# Minibinder interface with an FMN-binding domain-containing protein

The starting design is a 67-residue minibinder that lays two helices against an FMN-binding domain-containing protein from Pseudomonadota. All structures and binding changes described here are computational predictions rather than experimental observations.

Target sequence: MPFPRALAFLALATIALSAHSAAQGTYQTPEDFLREVFAGDPPEPSKLWIDEKLKPDIRAILEHDLDVLRLRYWGKDGRTAWILEEIGKERPITTGIVVDGGTIERIKVLVFRESRGWEVRYPFFTDQFTGATLGTGQQLDRDIDGISGATLSVRALTKLARLALLLHAHSDFADGKQ

Starting binder sequence: DEELEELAKEARKRAKFLPKFEKLRAKNAGKGAVGEEIARDLREMQKSFAELLARYERRKREVEEEQ

Computed backbone of the complex, before any changes:
């Protein structure tokens, strides 16, 4: 009668799953942002056509072209909401922006995809844009205090604020249209 | 001194931002993962500010010793 004397040591190979990814996140979906902006009842989307008059101004702001024929936006009662993206260092920052009467009402980082520049999503920074307008040369009417270590993200959000103000002025909801 | 001026400017910006961020942290205390993320980010900003102040004080002493 054979007697096995093998003691099997159960070595459990535990794979330590570390979620120590870069400071990335979806802080709010575009859908949830729009529902919040319009008190649960967003309007039907509108379209803004990127025509030959608008292209040079967009390029002056972004320092590149938008590679689309039109943008979707949501407008009601002189107020527009925009979901826009600009590359920070290497990845896009997805940002929701509300313009009311030609001024920034709200700017909110919706998706952040990098390990540096995370400061720009917080109100201590974004509150600087509230009430901003687009002035001469497609520049904001104020200086935005930057954050060392977040320079490219600050630049990206500043570009997107300028862009939203420009696009609003060409929308169906700008002053003197609706 | 240009380095001292730049460090002081950055320090003034951080001193303006930090109280607002501290209030946000307090408002979100005990809110699970969201509150923990805000707390972690605040600690990182506080550490960065302390390092900035240390650089400022070191440079200030260097300039004073050159006089």
């Amino acid at each position: 009668m054979p007697f096995p004397r093998a003691l099997a040591f159960l070595a459990l190979a535990t794979i330590a799953l570390s979620a120590h990814s870069a400071a990335q996140g979806t802080y709010q979906t575009p859908e949830d942002f729009l529902r919040e902006v319009f008190a649960g009842d967003p309007p039907e989307p509108s379209k803004l056509w990127i025509d030959e008059k608008l292209k040079p101004d967009i390029r002056a702001i972004l320092e590149h072209d938008l590679d689309v024929l039109r943008l979707r936006y949501w407008g009601k009662d002189g107020r527009t909401a925009w979901i826009l993206e600009e590359i920070g260092k290497e990845r896009p920052i997805t940002t929701g922006i509300v313009v009311d009467g030609g001024t920034i009402e709200r700017i909110k980082v919706l998706v952040f995809r990098e390990s540096r520049g995370w400061e720009v999503r917080y109100p201590f920074f974004t509150d600087q844009f509230t009430g901003a307008t687009l002035g001469t040369g497609q520049q904001l009417d104020r200086d935005i205090d930057g954050i060392s270590g977040a320079t490219l993200s600050v630049r990206a959000l500043t570009k997107l604020a300028r862009l939203a103000l420009l696009l609003h002025a060409h929308s169906d909801f700008a002053d003197g249209k609706q | 001194d240009e380095e001292l001026e730049e460090l002081a400017k950055e320090a003034r910006k951080r001193a303006k931002f930090l109280p607002k961020f501290e209030k946000l942290r307090a408002k979100n205390a005990g809110k699970g993962a969201v509150g923990e993320e805000i707390a972690r980010d605040l600690r990182e900003m506080q550490k960065s500010f302390a390092e900035l102040l240390a650089r400022y004080e070191r440079r200030k002493r260097e300039v004073e010793e050159e006089q």

Binder F17, K20, F21 and L24 on helix 1, with D41, E44 and M45 on helix 2, cover an aromatic patch formed by target W118, Y122 and F124. Binder K13, R14, K16 and F17 meet the target loop running from D145 to S148, and binder E37 forms a salt bridge with target R121. Each variant is made from, and compared with, the template, meaning the best design so far.

## The loop edge and the aromatic patch

K16G, on helix 1, is strongly disfavored by the calculation. The lysine forms a salt bridge with target D145, and with glycine the binder has no reliable placement. Losing the charge pair may be responsible, as may glycine's tendency to loosen a helix.

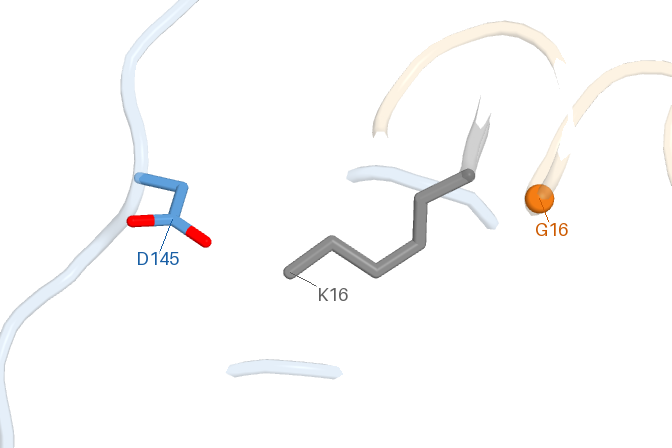
K16G beside target D145, with the old side chain in gray, the new residue in orange and the target in blue. Throughout, dashed lines are the polar contacts of just the one model drawn; a bond that most other predictions lack is treated as absent in the text.

With D41I, on helix 2, predicted affinity decreases sharply. The aspartate rests against target W118 and Y122 and hydrogen bonds to the latter. Isoleucine's side chain cannot make that bond, a plausible reason why no convincing complex emerges.

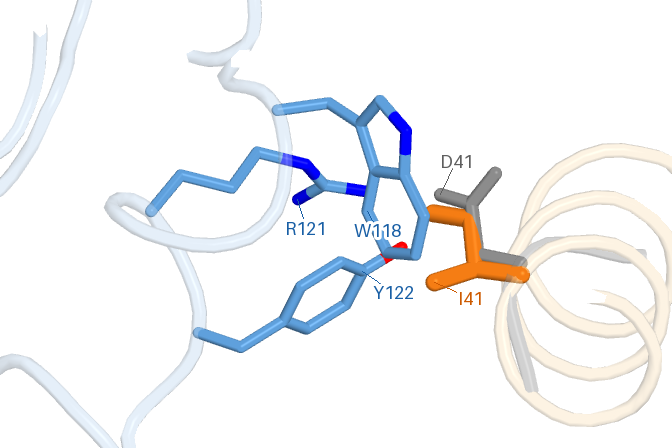
D41I overlaid on the template's pose, with target W118, R121 and Y122.

The calculation heavily disfavors F17T on helix 1. The phenylalanine touches target F124 and I147, linking the aromatic patch to the loop. The variant's position is uncertain, but small, polar threonine probably cannot fill that hydrophobic space.

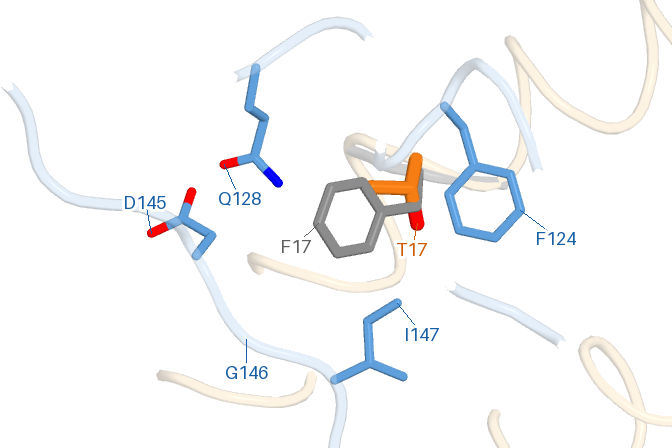
F17T overlaid on the template's pose, near target F124, Q128 and I147.

E44W, on helix 2, brings a large decrease in predicted affinity. The glutamate lies against target W118, whereas the tryptophan variant cannot be docked with confidence. An aromatic neighbor does not guarantee stacking, and the rigid indole may be too bulky here.

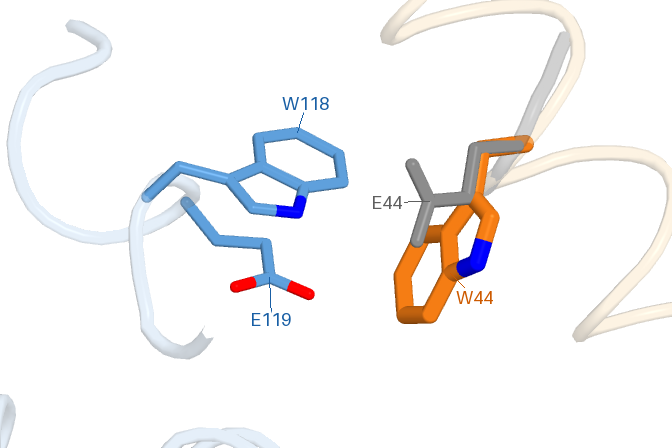
E44W overlaid on the template's pose, beside target W118 and E119.

F17W is also strongly disfavored by the calculation. Tryptophan keeps an aromatic ring at the position facing target F124 and I147, yet the binding arrangement becomes uncertain. Together with the threonine result, this suggests a space closely matched to phenylalanine.

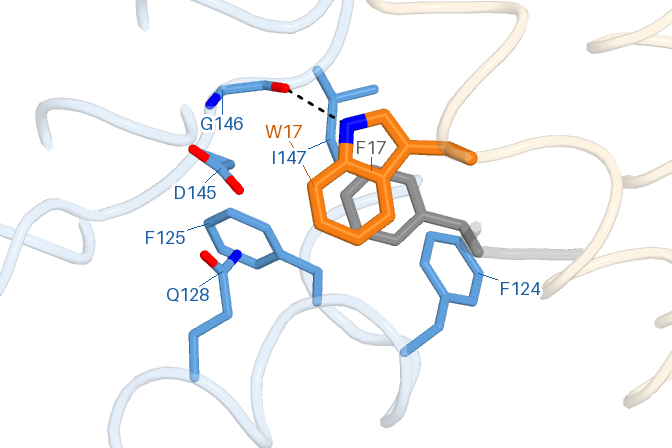
F17W among target F124, F125, Q128 and the loop residues D145 to I147.

Predicted affinity decreases steeply for D41Q. Glutamine could in principle replace the hydrogen bond to target Y122, but no dependable complex is found. It is longer than aspartate and neutral, so polarity alone seems insufficient.

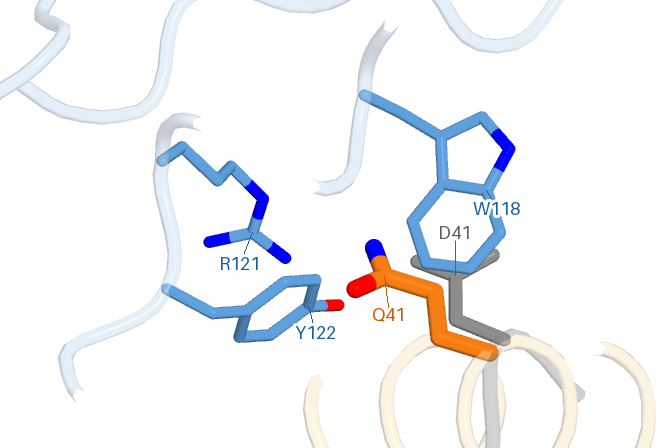
D41Q on the template's pose, with target W118, R121 and Y122.

D41E likewise produces a large decrease in predicted affinity. Glutamate keeps the charge and adds just one methylene, yet the binder's placement is unresolved. The fit against target W118 and Y122 appears to depend on aspartate's short reach.

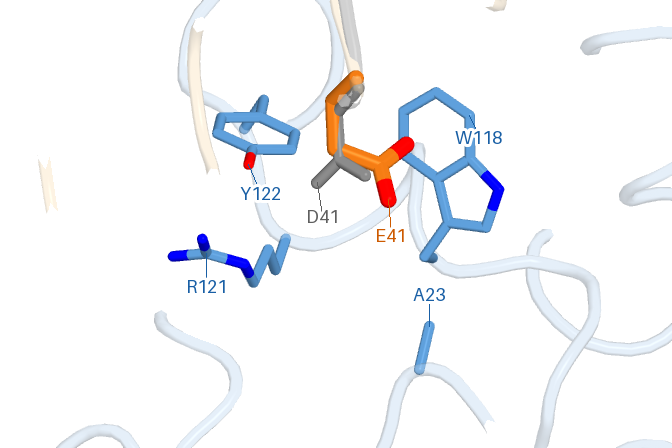
D41E on the template's pose, with target A23, W118, R121 and Y122.

The calculation strongly disfavors D41T. Threonine is short and can hydrogen bond, but it is branched and uncharged, and it too yields no trustworthy structure. Taken together, these substitutions suggest that the site beside target Y122 wants a carboxylate at a particular distance. The starting design is still the template.

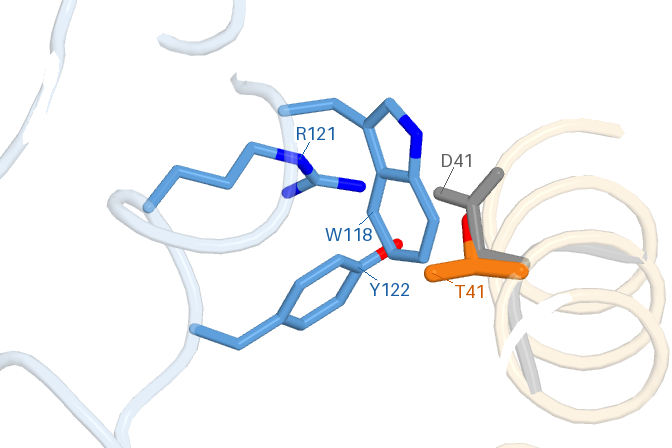
D41T on the template's pose, with target W118, R121 and Y122.

## Around target S148 and W118

With E10D, on helix 1, predicted affinity increases. The glutamate only grazes target S148, while aspartate hydrogen bonds to it. The shorter side chain may present the same acidic group at a better distance, with less flexibility to lose on binding. E10D is carried into the template.

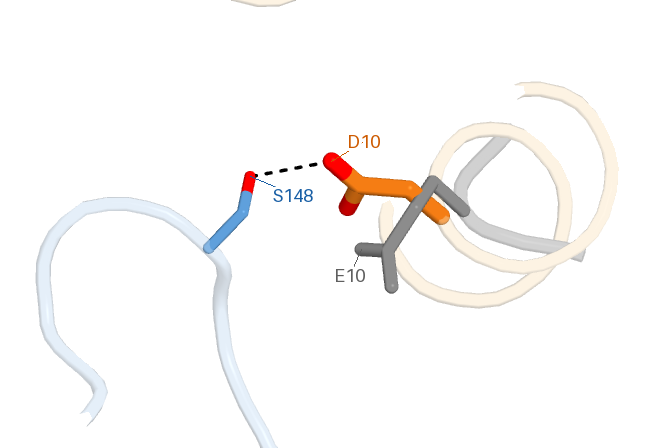
E10D beside target S148.

D10G is heavily disfavored by the calculation. Glycine removes the side chain that bonds to target S148, and the binder no longer settles into a credible position. Both the missing contact and a more flexible helix could contribute.

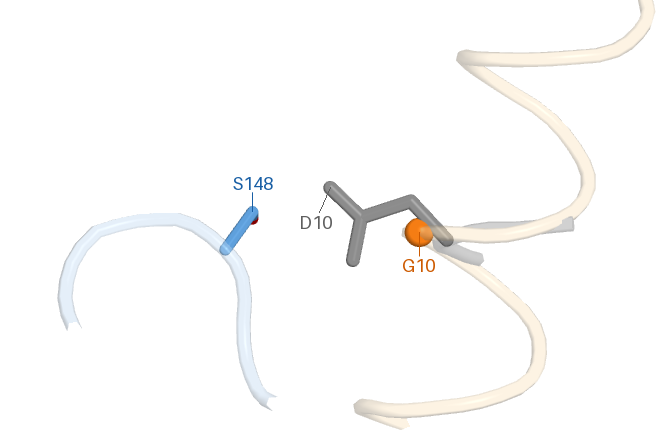
D10G overlaid on the template's pose, beside target S148.

The calculation favors E44K on helix 2. Lysine lies against target W118 just as glutamate does, so the contacts alone do not explain the gain. One possibility is that a positive charge suits the electron-rich indole better, while the methylene chain preserves the packing. The template now carries E10D and E44K.

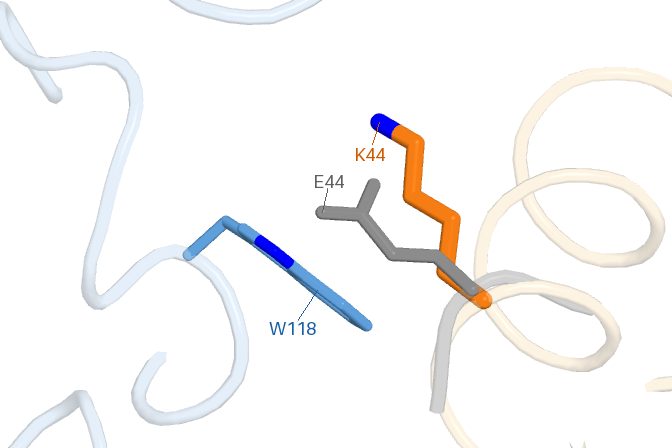
E44K beside target W118.

F21Y, on helix 1, decreases predicted affinity greatly. The phenylalanine sits among target W118, Y122 and F124, and the tyrosine variant has no well-defined binding mode. The added hydroxyl may crowd this site or be buried without a hydrogen-bonding partner.

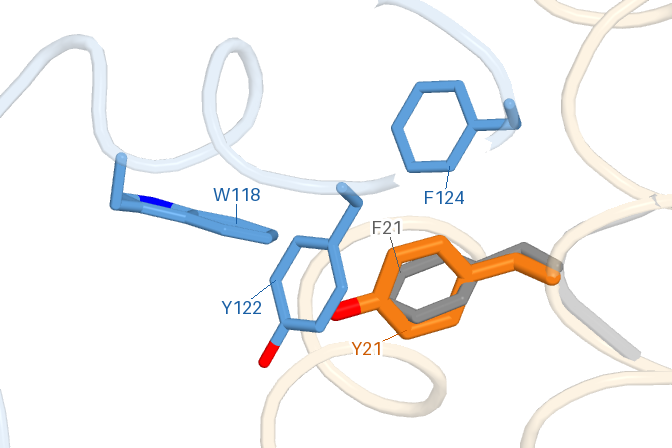
F21Y overlaid on the template's pose, among target W118, Y122 and F124.

For D10S, the decrease in predicted affinity is large. The hydrogen bond to target S148 gives way to a glancing contact. Binder K13 also loses its contact with target D145, and binder R14 loses a hydrogen bond to target S148. Since glutamate is tolerated while serine and glycine fare poorly, an acidic residue here may help align these basic neighbors with the loop.

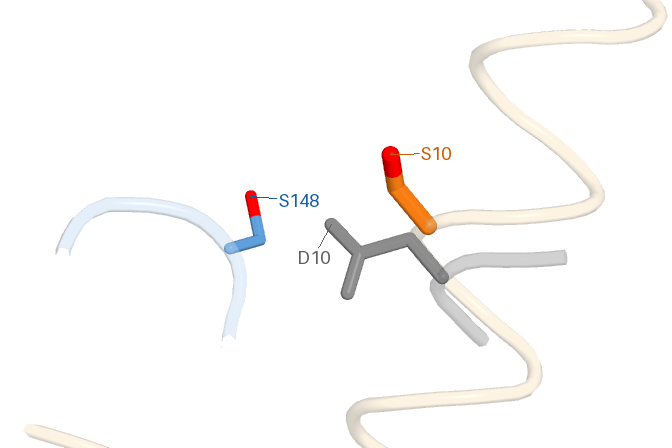
D10S beside target S148.

K44I is strongly disfavored by the calculation. The lysine's contact with target W118 is replaced by an uncertain placement of the whole binder. With tryptophan also poor, the position seems to prefer a flexible chain with a charged tip over a hydrophobic group. The template keeps K44.

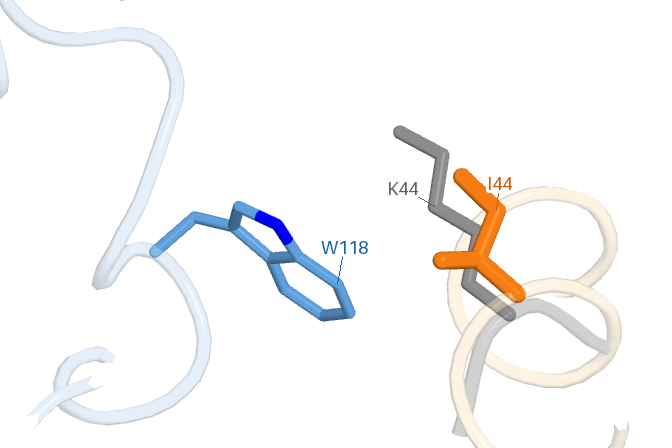
K44I beside target W118.

## Around target F124 and E119

Predicted affinity increases with M45F on helix 2. Both side chains contact target F124, but a rigid ring may fit that aromatic surface better than flexible methionine. Elsewhere, binder R14 gains a salt bridge with target E119, and binder D10 exchanges its hydrogen bond to target S148 for simple packing, so part of the effect may be indirect. M45F joins the template.

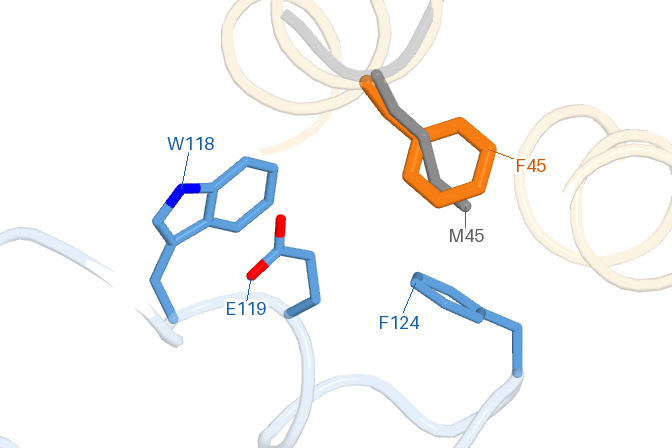
M45F with target W118, E119 and F124.

R14L, on helix 1, is disfavored by the calculation. The arginine pairs with target E119 and hydrogen bonds to both the backbone and side chain of target S148. Leucine only brushes target I147 and S148. Binder F17 gains a contact with target F125, apparently too little to offset the lost polar interactions, and the template keeps R14.

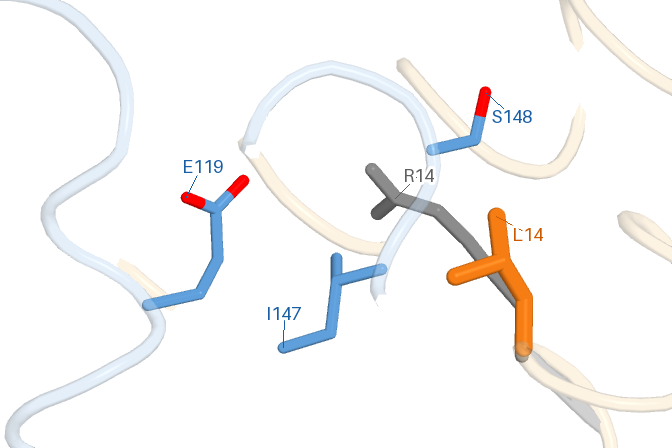
R14L with target E119, I147 and S148.

## The interface as a whole

The best design in the series combines E10D, E44K and M45F. The calculation strongly favors it over the start and models its interface with confidence.

Final binder sequence: DEELEELAKDARKRAKFLPKFEKLRAKNAGKGAVGEEIARDLRKFQKSFAELLARYERRKREVEEEQ

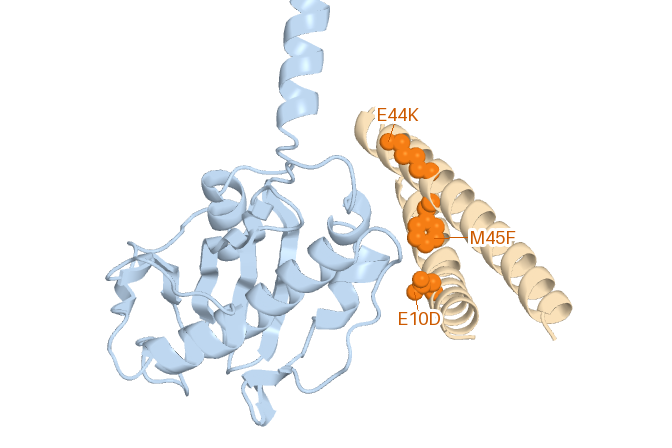
The final complex, with the target in pale blue, the binder in pale orange and side chains that differ from the start as orange spheres.

The predictions favor a binder that covers target W118, Y122 and F124 with phenylalanines at positions 17, 21 and 45. Alongside them, they favor aspartate at binder position 41, hydrogen bonded to target Y122, and lysine at 44, lying against target W118. Facing the target loop, they favor charged side chains: aspartate at 10 beside target S148, arginine at 14 linking target S148 and E119, and lysine at 16 paired with target D145.

The substitutions to avoid, by these predictions, are glycine at binder positions 10 or 16, serine at 10, threonine at 17, and hydrophobic replacements at 14, 41 or 44. Chemical similarity is no safeguard on the aromatic patch, where F17W, F21Y and every polar replacement tried for binder D41 sharply decrease predicted affinity.